# Designing a minibinder against a DUF2958 domain

The target was a DUF2958 domain-containing protein from Promicromonosporaceae.

Target sequence: MSANEHPVNMGGAMGQSNVLPETQRRLRGHNFYPPKAQRAAVPALGASAGEALEEKVVHLHYFLGSADWFIVEVDWTTGEGWGFADLGLGHGEWGYIALTELEELRTTRGLPQVVERELDWEPVPFGQTRAARAAR

Starting binder sequence: MIEEIIRNLIEEFRESVFIERALGYYPPPGSEGYREIIERFARQKAEKYGLSEENIEYLKRELERILAQ

A model of the two together, with the target as the first chain:
């Protein structure tokens, strides 16, 4: 008995299936991360590397005020994304986007606001987005 | 009401700066990157709202104060 100090509940897979917990779900009013079926459609990090930036498919769109994040690739085990971030400062940049940081973000001035997922987003090439046209 | 439009633009910029700083990457104050950000933001908003050059210069000064903090 004493030699078996490790819990035998290693089958607690429920925690593994929720590796991306939500901290602002109540304030947001919807799930930050898409349903699992939709996650499967998003390429892994690096999978679109051979495609021109304008041809990369934007699978997810997040927003807060005038800020937009257009997500092309995601590693769902870490919540690290890659895509185009335009924070309303007159230009956007391609790069890594930590979805976990977006999920936790909460404004502190006035009524608190959180990053929202555009629930009706239809995947489109980046070149067809408003952000690509504004950058021209 | 042009004054209200400019006030709202200043607050929009302030919110964007807060978000960028909270996400952990931002150029040093006074860098060329900051100057480009202000110019681009002001030009885009001037076009959208038809701002006069006088209002554009006022807006730019206020945006510089935000970035200096």
């Amino acid at each position: 008995m004493s030699a078996n100090e490790h819990p035998v509940n290693m089958g607690g897979a429920m925690g593994q299936s929720n590796v991306l917990p939500e901290t602002q779900r109540r304030l947001r009013g919807h799930n930050f991360y898409p349903p699992k079926a939709q996650r499967a459609a998003v390429p892994a990090l690096g999978a679109s590397a051979g495609e021109a930036l304008e041809e990369k498919v934007v699978h997810l769109h997040y927003f807060l005020g005038s800020a937009d994040w257009f997500i092309v690739e995601v590693d769902w085990t870490t919540g690290e994304g890659w895509g185009f971030a335009d924070l309303g400062l007159g230009h956007g940049e391609w790069g890594y986007i930590a979805l976990t940081e977006l999920e936790e973000l909460r404004t502190t001035r006035g009524l608190p606001q959180v990053v929202e997922r555009e629930l009706d987003w239809e995947p489109v090439p980046f070149g067809q987005t408003r952000a690509a046209r504004a950058a021209r | 009401m042009i004054e209200e439009i400019i006030r709202n633009l200043i607050e929009e910029f302030r919110e964007s700066v807060f978000i960028e700083r909270a996400l952990g990457y931002y150029p040093p104050p006074g860098s060329e990157g900051y100057r480009e950000i202000i110019e681009r933001f002001a030009r885009q908003k001037a076009e959208k709202y038809g701002l006069s050059e006088e209002n554009i210069e006022y807006l730019k000064r206020e945006l510089e104060r935000i970035l200096a903090q």

All structures and outcomes here were predicted by computation, and none was tested experimentally.

## 1. Candidate S16N

With S16N, in the binder's first helix, predicted binding got worse. Neither this candidate nor the starting design had a reliable placement on the target, so no contact could explain the difference. The starting design remained the current lead.

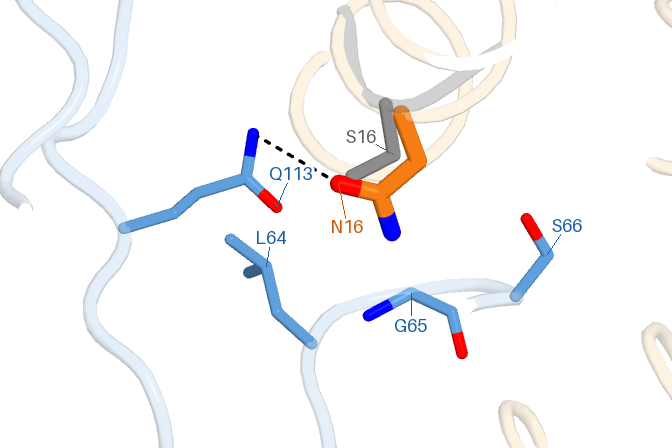
S16N near target L64, G65, S66 and Q113, with the old binder overlaid on the new pose (old side chain gray, new orange, target residues blue). Throughout, dashed lines are the polar contacts of just the one model drawn; the description keeps to bonds found in a majority of the models.

## 2. Candidate E15Q, L23Y, F41S

The model indicated that combining E15Q and L23Y in helix 1 with F41S in helix 2 weakened the interface. The binder's position was again uncertain, leaving no contacts to interpret, and all three replacements were dropped.

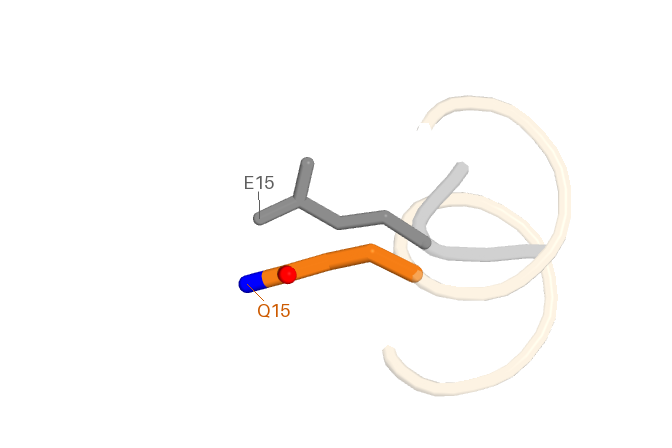
E15Q, with the old binder overlaid on the new pose and no target residue near enough to draw.

## 3. Candidate E20A

For E20A, in helix 1, binding was expected to be far stronger than the current lead's. The binder now had a defined position, with A20 just brushing target loop residues L87 and L89. Because alanine touched so little, the gain probably came from removing glutamate, whose charge would be costly to bury beside two leucines. This candidate became the current lead.

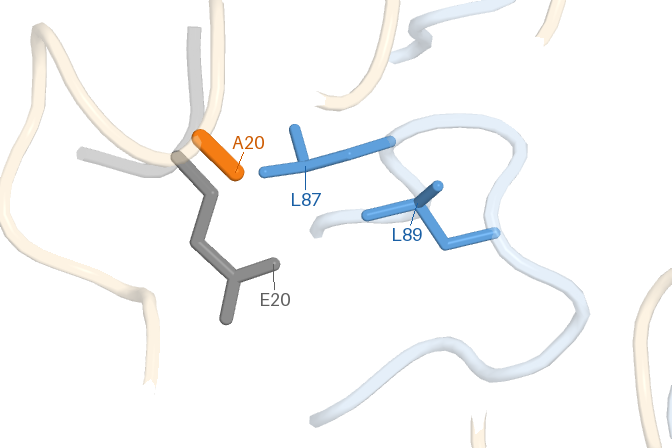
E20A beside target L87 and L89.

## 4. Candidate S16N

The predicted effect of S16N on binding, now in the A20 background, was negative. Serine had hydrogen-bonded to the backbone of target L87 and rested against L89. Asparagine kept both contacts, packed against L87 and G88, and added hydrogen bonds to S66 and the G88 backbone. Elsewhere, however, binder E12 stopped packing against target S66, and binder Q44 against target G90. Those losses may have outweighed the local gains in this background. Serine was retained.

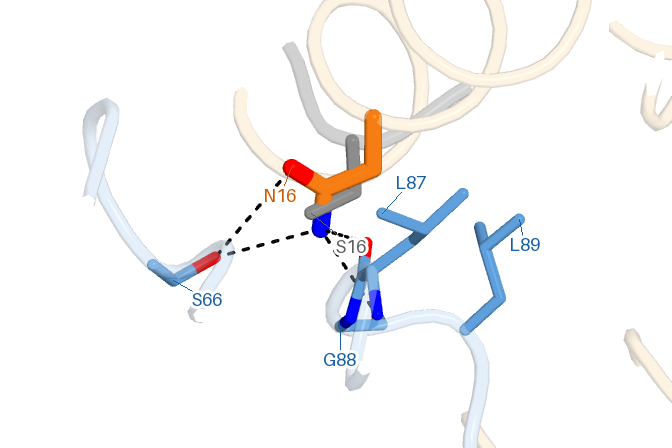
S16N among target S66, L87, G88 and L89.

## 5. Candidate Y25Q

When it came to Y25Q, in the loop after helix 1, predicted binding stayed about where it was. Tyrosine had lain against target L87, whereas glutamine only grazed it. The ring's contact apparently contributed little, and the current lead was unchanged.

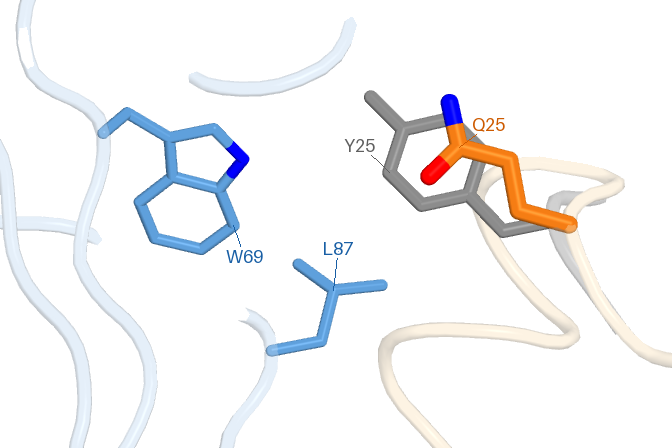
Y25Q near target W69 and L87.

## 6. Candidate F18V

According to the model, F18V in helix 1 left the interface essentially intact. Both side chains packed against target loop residue T107, suggesting that a smaller nonpolar group sufficed there. With no clear gain, F18 stayed.

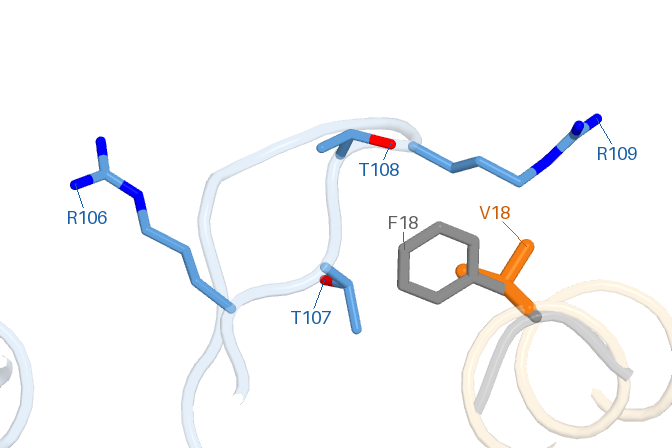
F18V beside target R106, T107, T108 and R109.

## 7. Candidate L23F

For L23F, in helix 1, the expectation was much weaker binding than the current lead's. Leucine had nestled against target W69, on a strand, and E101 and L102, on a helix. With phenylalanine, the binder could no longer be placed reliably. The rigid ring was probably too bulky for this site, and it was not kept.

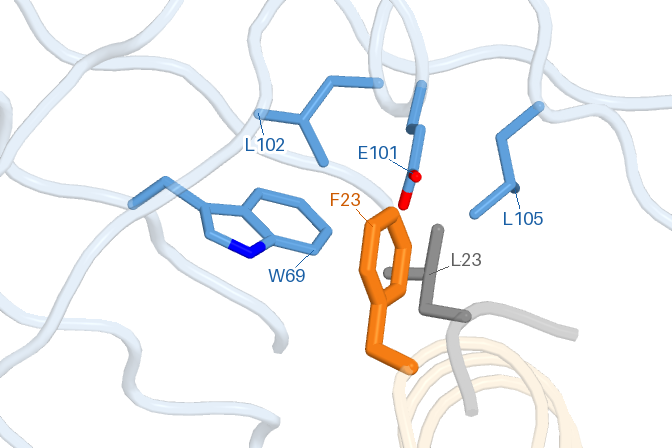
L23F among target W69, E101, L102 and L105.

## 8. Candidate L23I

L23I had a strongly negative effect on predicted binding. Isoleucine packed against target L87 instead of W69, E101 and L102. Binder E11 also lost its salt bridge to target R109, and binder Q44 lost its packing and backbone hydrogen bond with target G90. Isoleucine matches leucine in size but branches nearer the backbone, so shape appeared to matter as well as hydrophobicity. L23 was retained.

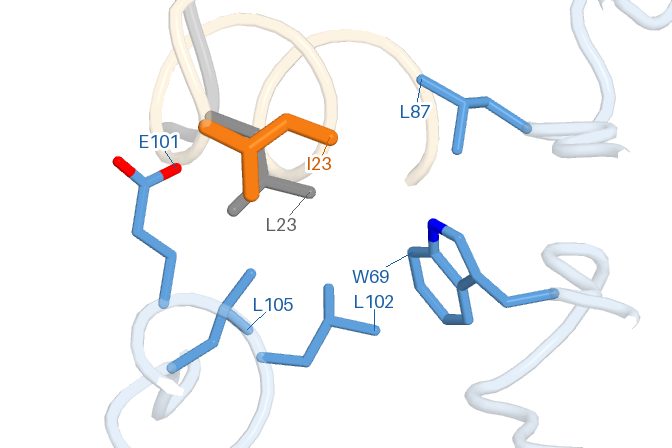
L23I with target W69, L87, E101, L102 and L105.

## 9. Candidate R14Q, L23Y, F41M

With R14Q, L23Y and F41M together, predicted binding got much worse. Binder R14 had lain against the similarly charged target R109, and binder F41 against target L89. Although glutamine removed that like-charge pairing, the candidate had no dependable docking position. Tyrosine at 23 was a plausible cause, given the phenylalanine result, but it was not tested alone. None of the three was kept.

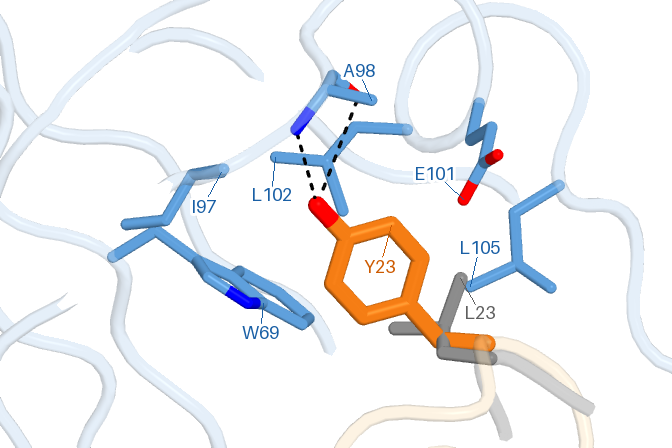
L23Y among target W69, I97, A98, E101, L102 and L105.

## 10. Candidate E15S

The model suggested that E15S, in helix 1, left the interface about as strong as before. Glutamate had only skimmed target G65, S66 and Q113, and serine made no consistent contact. There had apparently been little to lose, and the current lead stood.

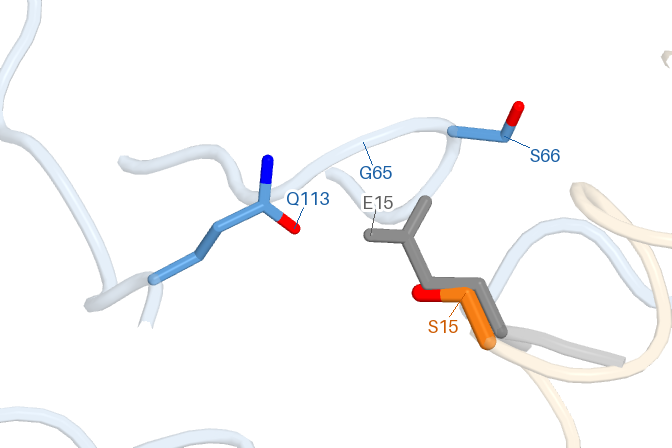
E15S near target G65, S66 and Q113.

## 11. Candidate L23M

The L23M candidate was expected to bind more weakly than the current lead. Methionine kept target E101 and L102 and reached L105, but left W69. As with isoleucine, the binder's E11 salt bridge and Q44 contacts disappeared. A flexible chain may have adapted better than isoleucine or phenylalanine, which would explain the smaller penalty, but leucine stayed.

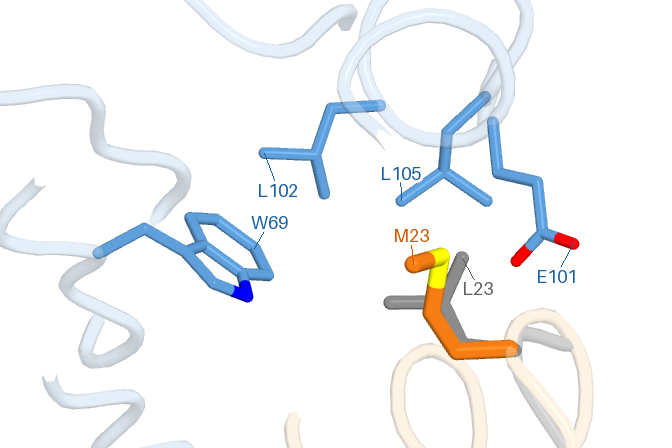
L23M among target W69, E101, L102 and L105.

## 12. Candidate E15L

The effect of E15L on predicted binding was positive. In place of glutamate's glancing contacts, leucine packed against L64 on a target strand. Since serine had removed the same charge without benefit, the gain most likely came from the new hydrophobic contact. This candidate, carrying L15 and A20, became the current lead.

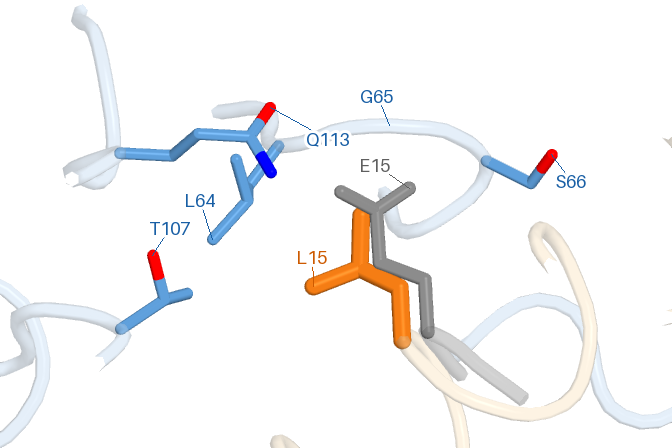
E15L beside target L64, G65, S66, T107 and Q113.

## 13. Candidate I19Y

As for I19Y, in helix 1, predicted binding fell sharply. Isoleucine had sat against target L64, W69 and L87, all hydrophobic. With tyrosine, the binder's placement became uncertain, probably because this site could not accommodate a large ring with a polar hydroxyl. I19 was retained.

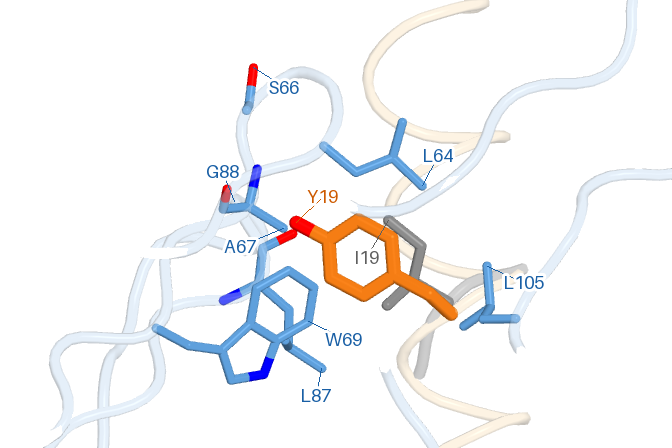
I19Y overlaid on the earlier design's pose, with target L64, S66, A67, W69, L87, G88 and L105.

## 14. Candidate A20L, F41W, Q44H

In the model, A20L in helix 1, together with F41W and Q44H in helix 2, weakened the interface. L20 packed against target L87, L89 and H91, and W41 reached L89, where F41 had by then only brushed G88. H44, however, lost glutamine's hydrogen bond to the target G90 backbone.

Contacts along helix 1 also shifted. Binder S16 traded its hydrogen bond with the target L87 backbone for one with S66, which binder E12 lost. Binder I19 left target L87, while binder L23 gained it and binder F18 gained target L105. The larger side chains may have displaced the helix, but no single replacement could be blamed. All were discarded.

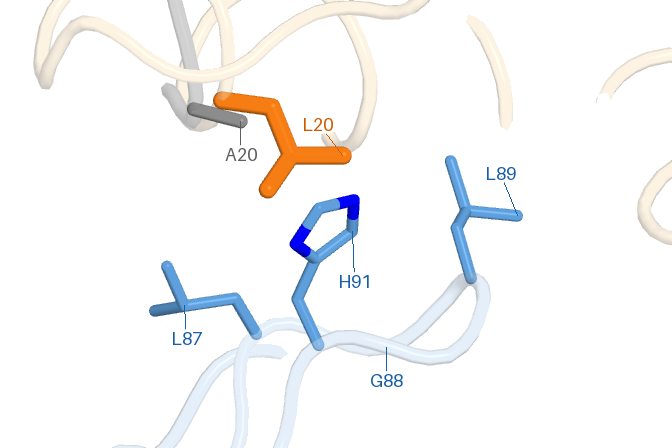
A20L beside target L87, G88, L89 and H91.

## 15. Candidate S16N, R40Y, I56V

For the combination of S16N, R40Y and I56V, binding was expected to be stronger than the current lead's. N16 kept serine's contacts with target L87 and L89 and added a hydrogen bond to S66. In helix 2, R40 had packed against target G90 and hydrogen-bonded to H91. Y40 instead lay along G88, L89, G90 and H91 and hydrogen-bonded to the G90 backbone. Position 56, in helix 3, made no consistent target contact before or after.

S16N alone had been unfavorable in earlier backgrounds, making tyrosine a plausible contributor, but the credit could not be divided. All three replacements entered the current lead.

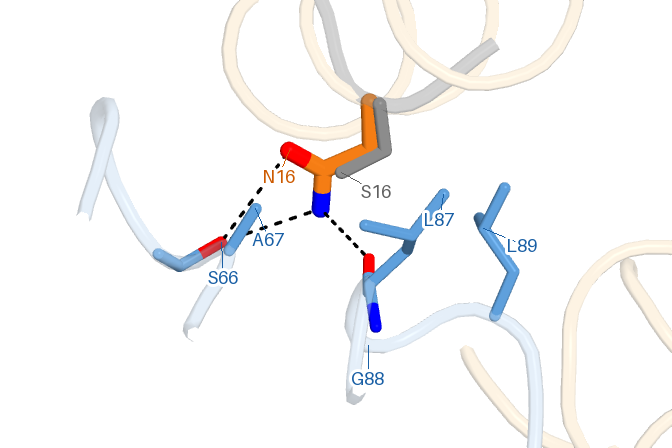
S16N among target S66, A67, L87, G88 and L89.

## 16. Candidate I37M

I37M, in helix 2, had a roughly neutral effect on predicted binding. Both residues packed against target L89, so this contact seemed to tolerate either nonpolar shape. I37 stayed.

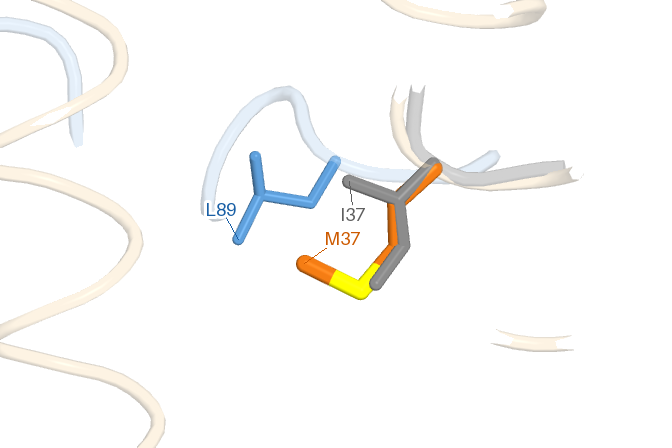
I37M beside target L89.

## 17. Candidate Y40I

When it came to Y40I, predicted binding got worse. Isoleucine packed only against target G90, giving up G88, L89, H91 and the backbone hydrogen bond. A flat ring probably suited this glycine-rich loop, where the backbone is accessible, better than a short branched chain did. Y40 was retained.

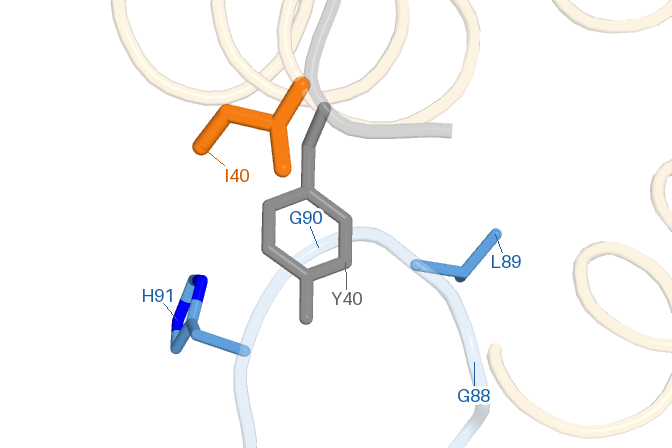
Y40I beside target G88, L89, G90 and H91.

## The final design

Candidate 15 was the best overall, carrying E15L, S16N, E20A, R40Y and I56V. Its interface was modelled with confidence, and its predicted binding was far better than the starting design's.

Final binder sequence: MIEEIIRNLIEEFRLNVFIARALGYYPPPGSEGYREIIEYFARQKAEKYGLSEENVEYLKRELERILAQ

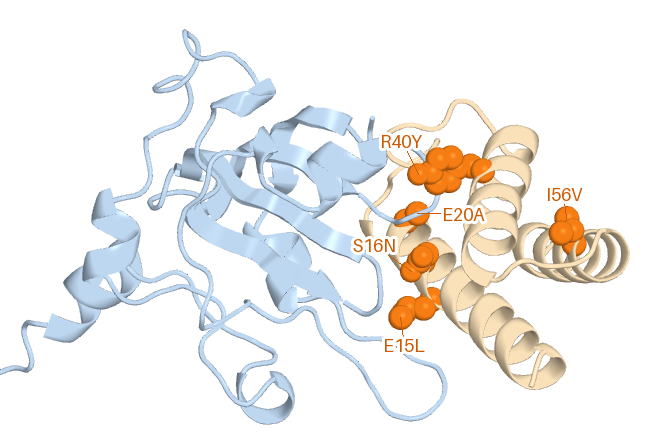
The final complex, with the target pale blue, the binder pale orange and side chains that differ from the start shown as orange spheres.

## What the target wanted

The predictions favored a closely fitted hydrophobic face on binder helix 1. Leucine at 15 covered target L64, isoleucine at 19 met L64, W69 and L87, and leucine at 23 fitted against W69, E101, L102 and L105. Alanine was preferred to glutamate at 20, beside the target's loop leucines.

That loop also offered backbone hydrogen bonds, taken up by binder N16 at target L87 and binder Y40 at target G90, although asparagine was favored only in combination. Binder E12 and N16 hydrogen-bonded to target S66, while binder F13, V17 and I37 packed around target L89. Binder positions 18, 25 and 37 tolerated the alternatives tried.

The predictions argued against charge at binder position 20, aromatic rings at 19 or 23, even conservative substitutes for L23, and a short aliphatic side chain in place of Y40.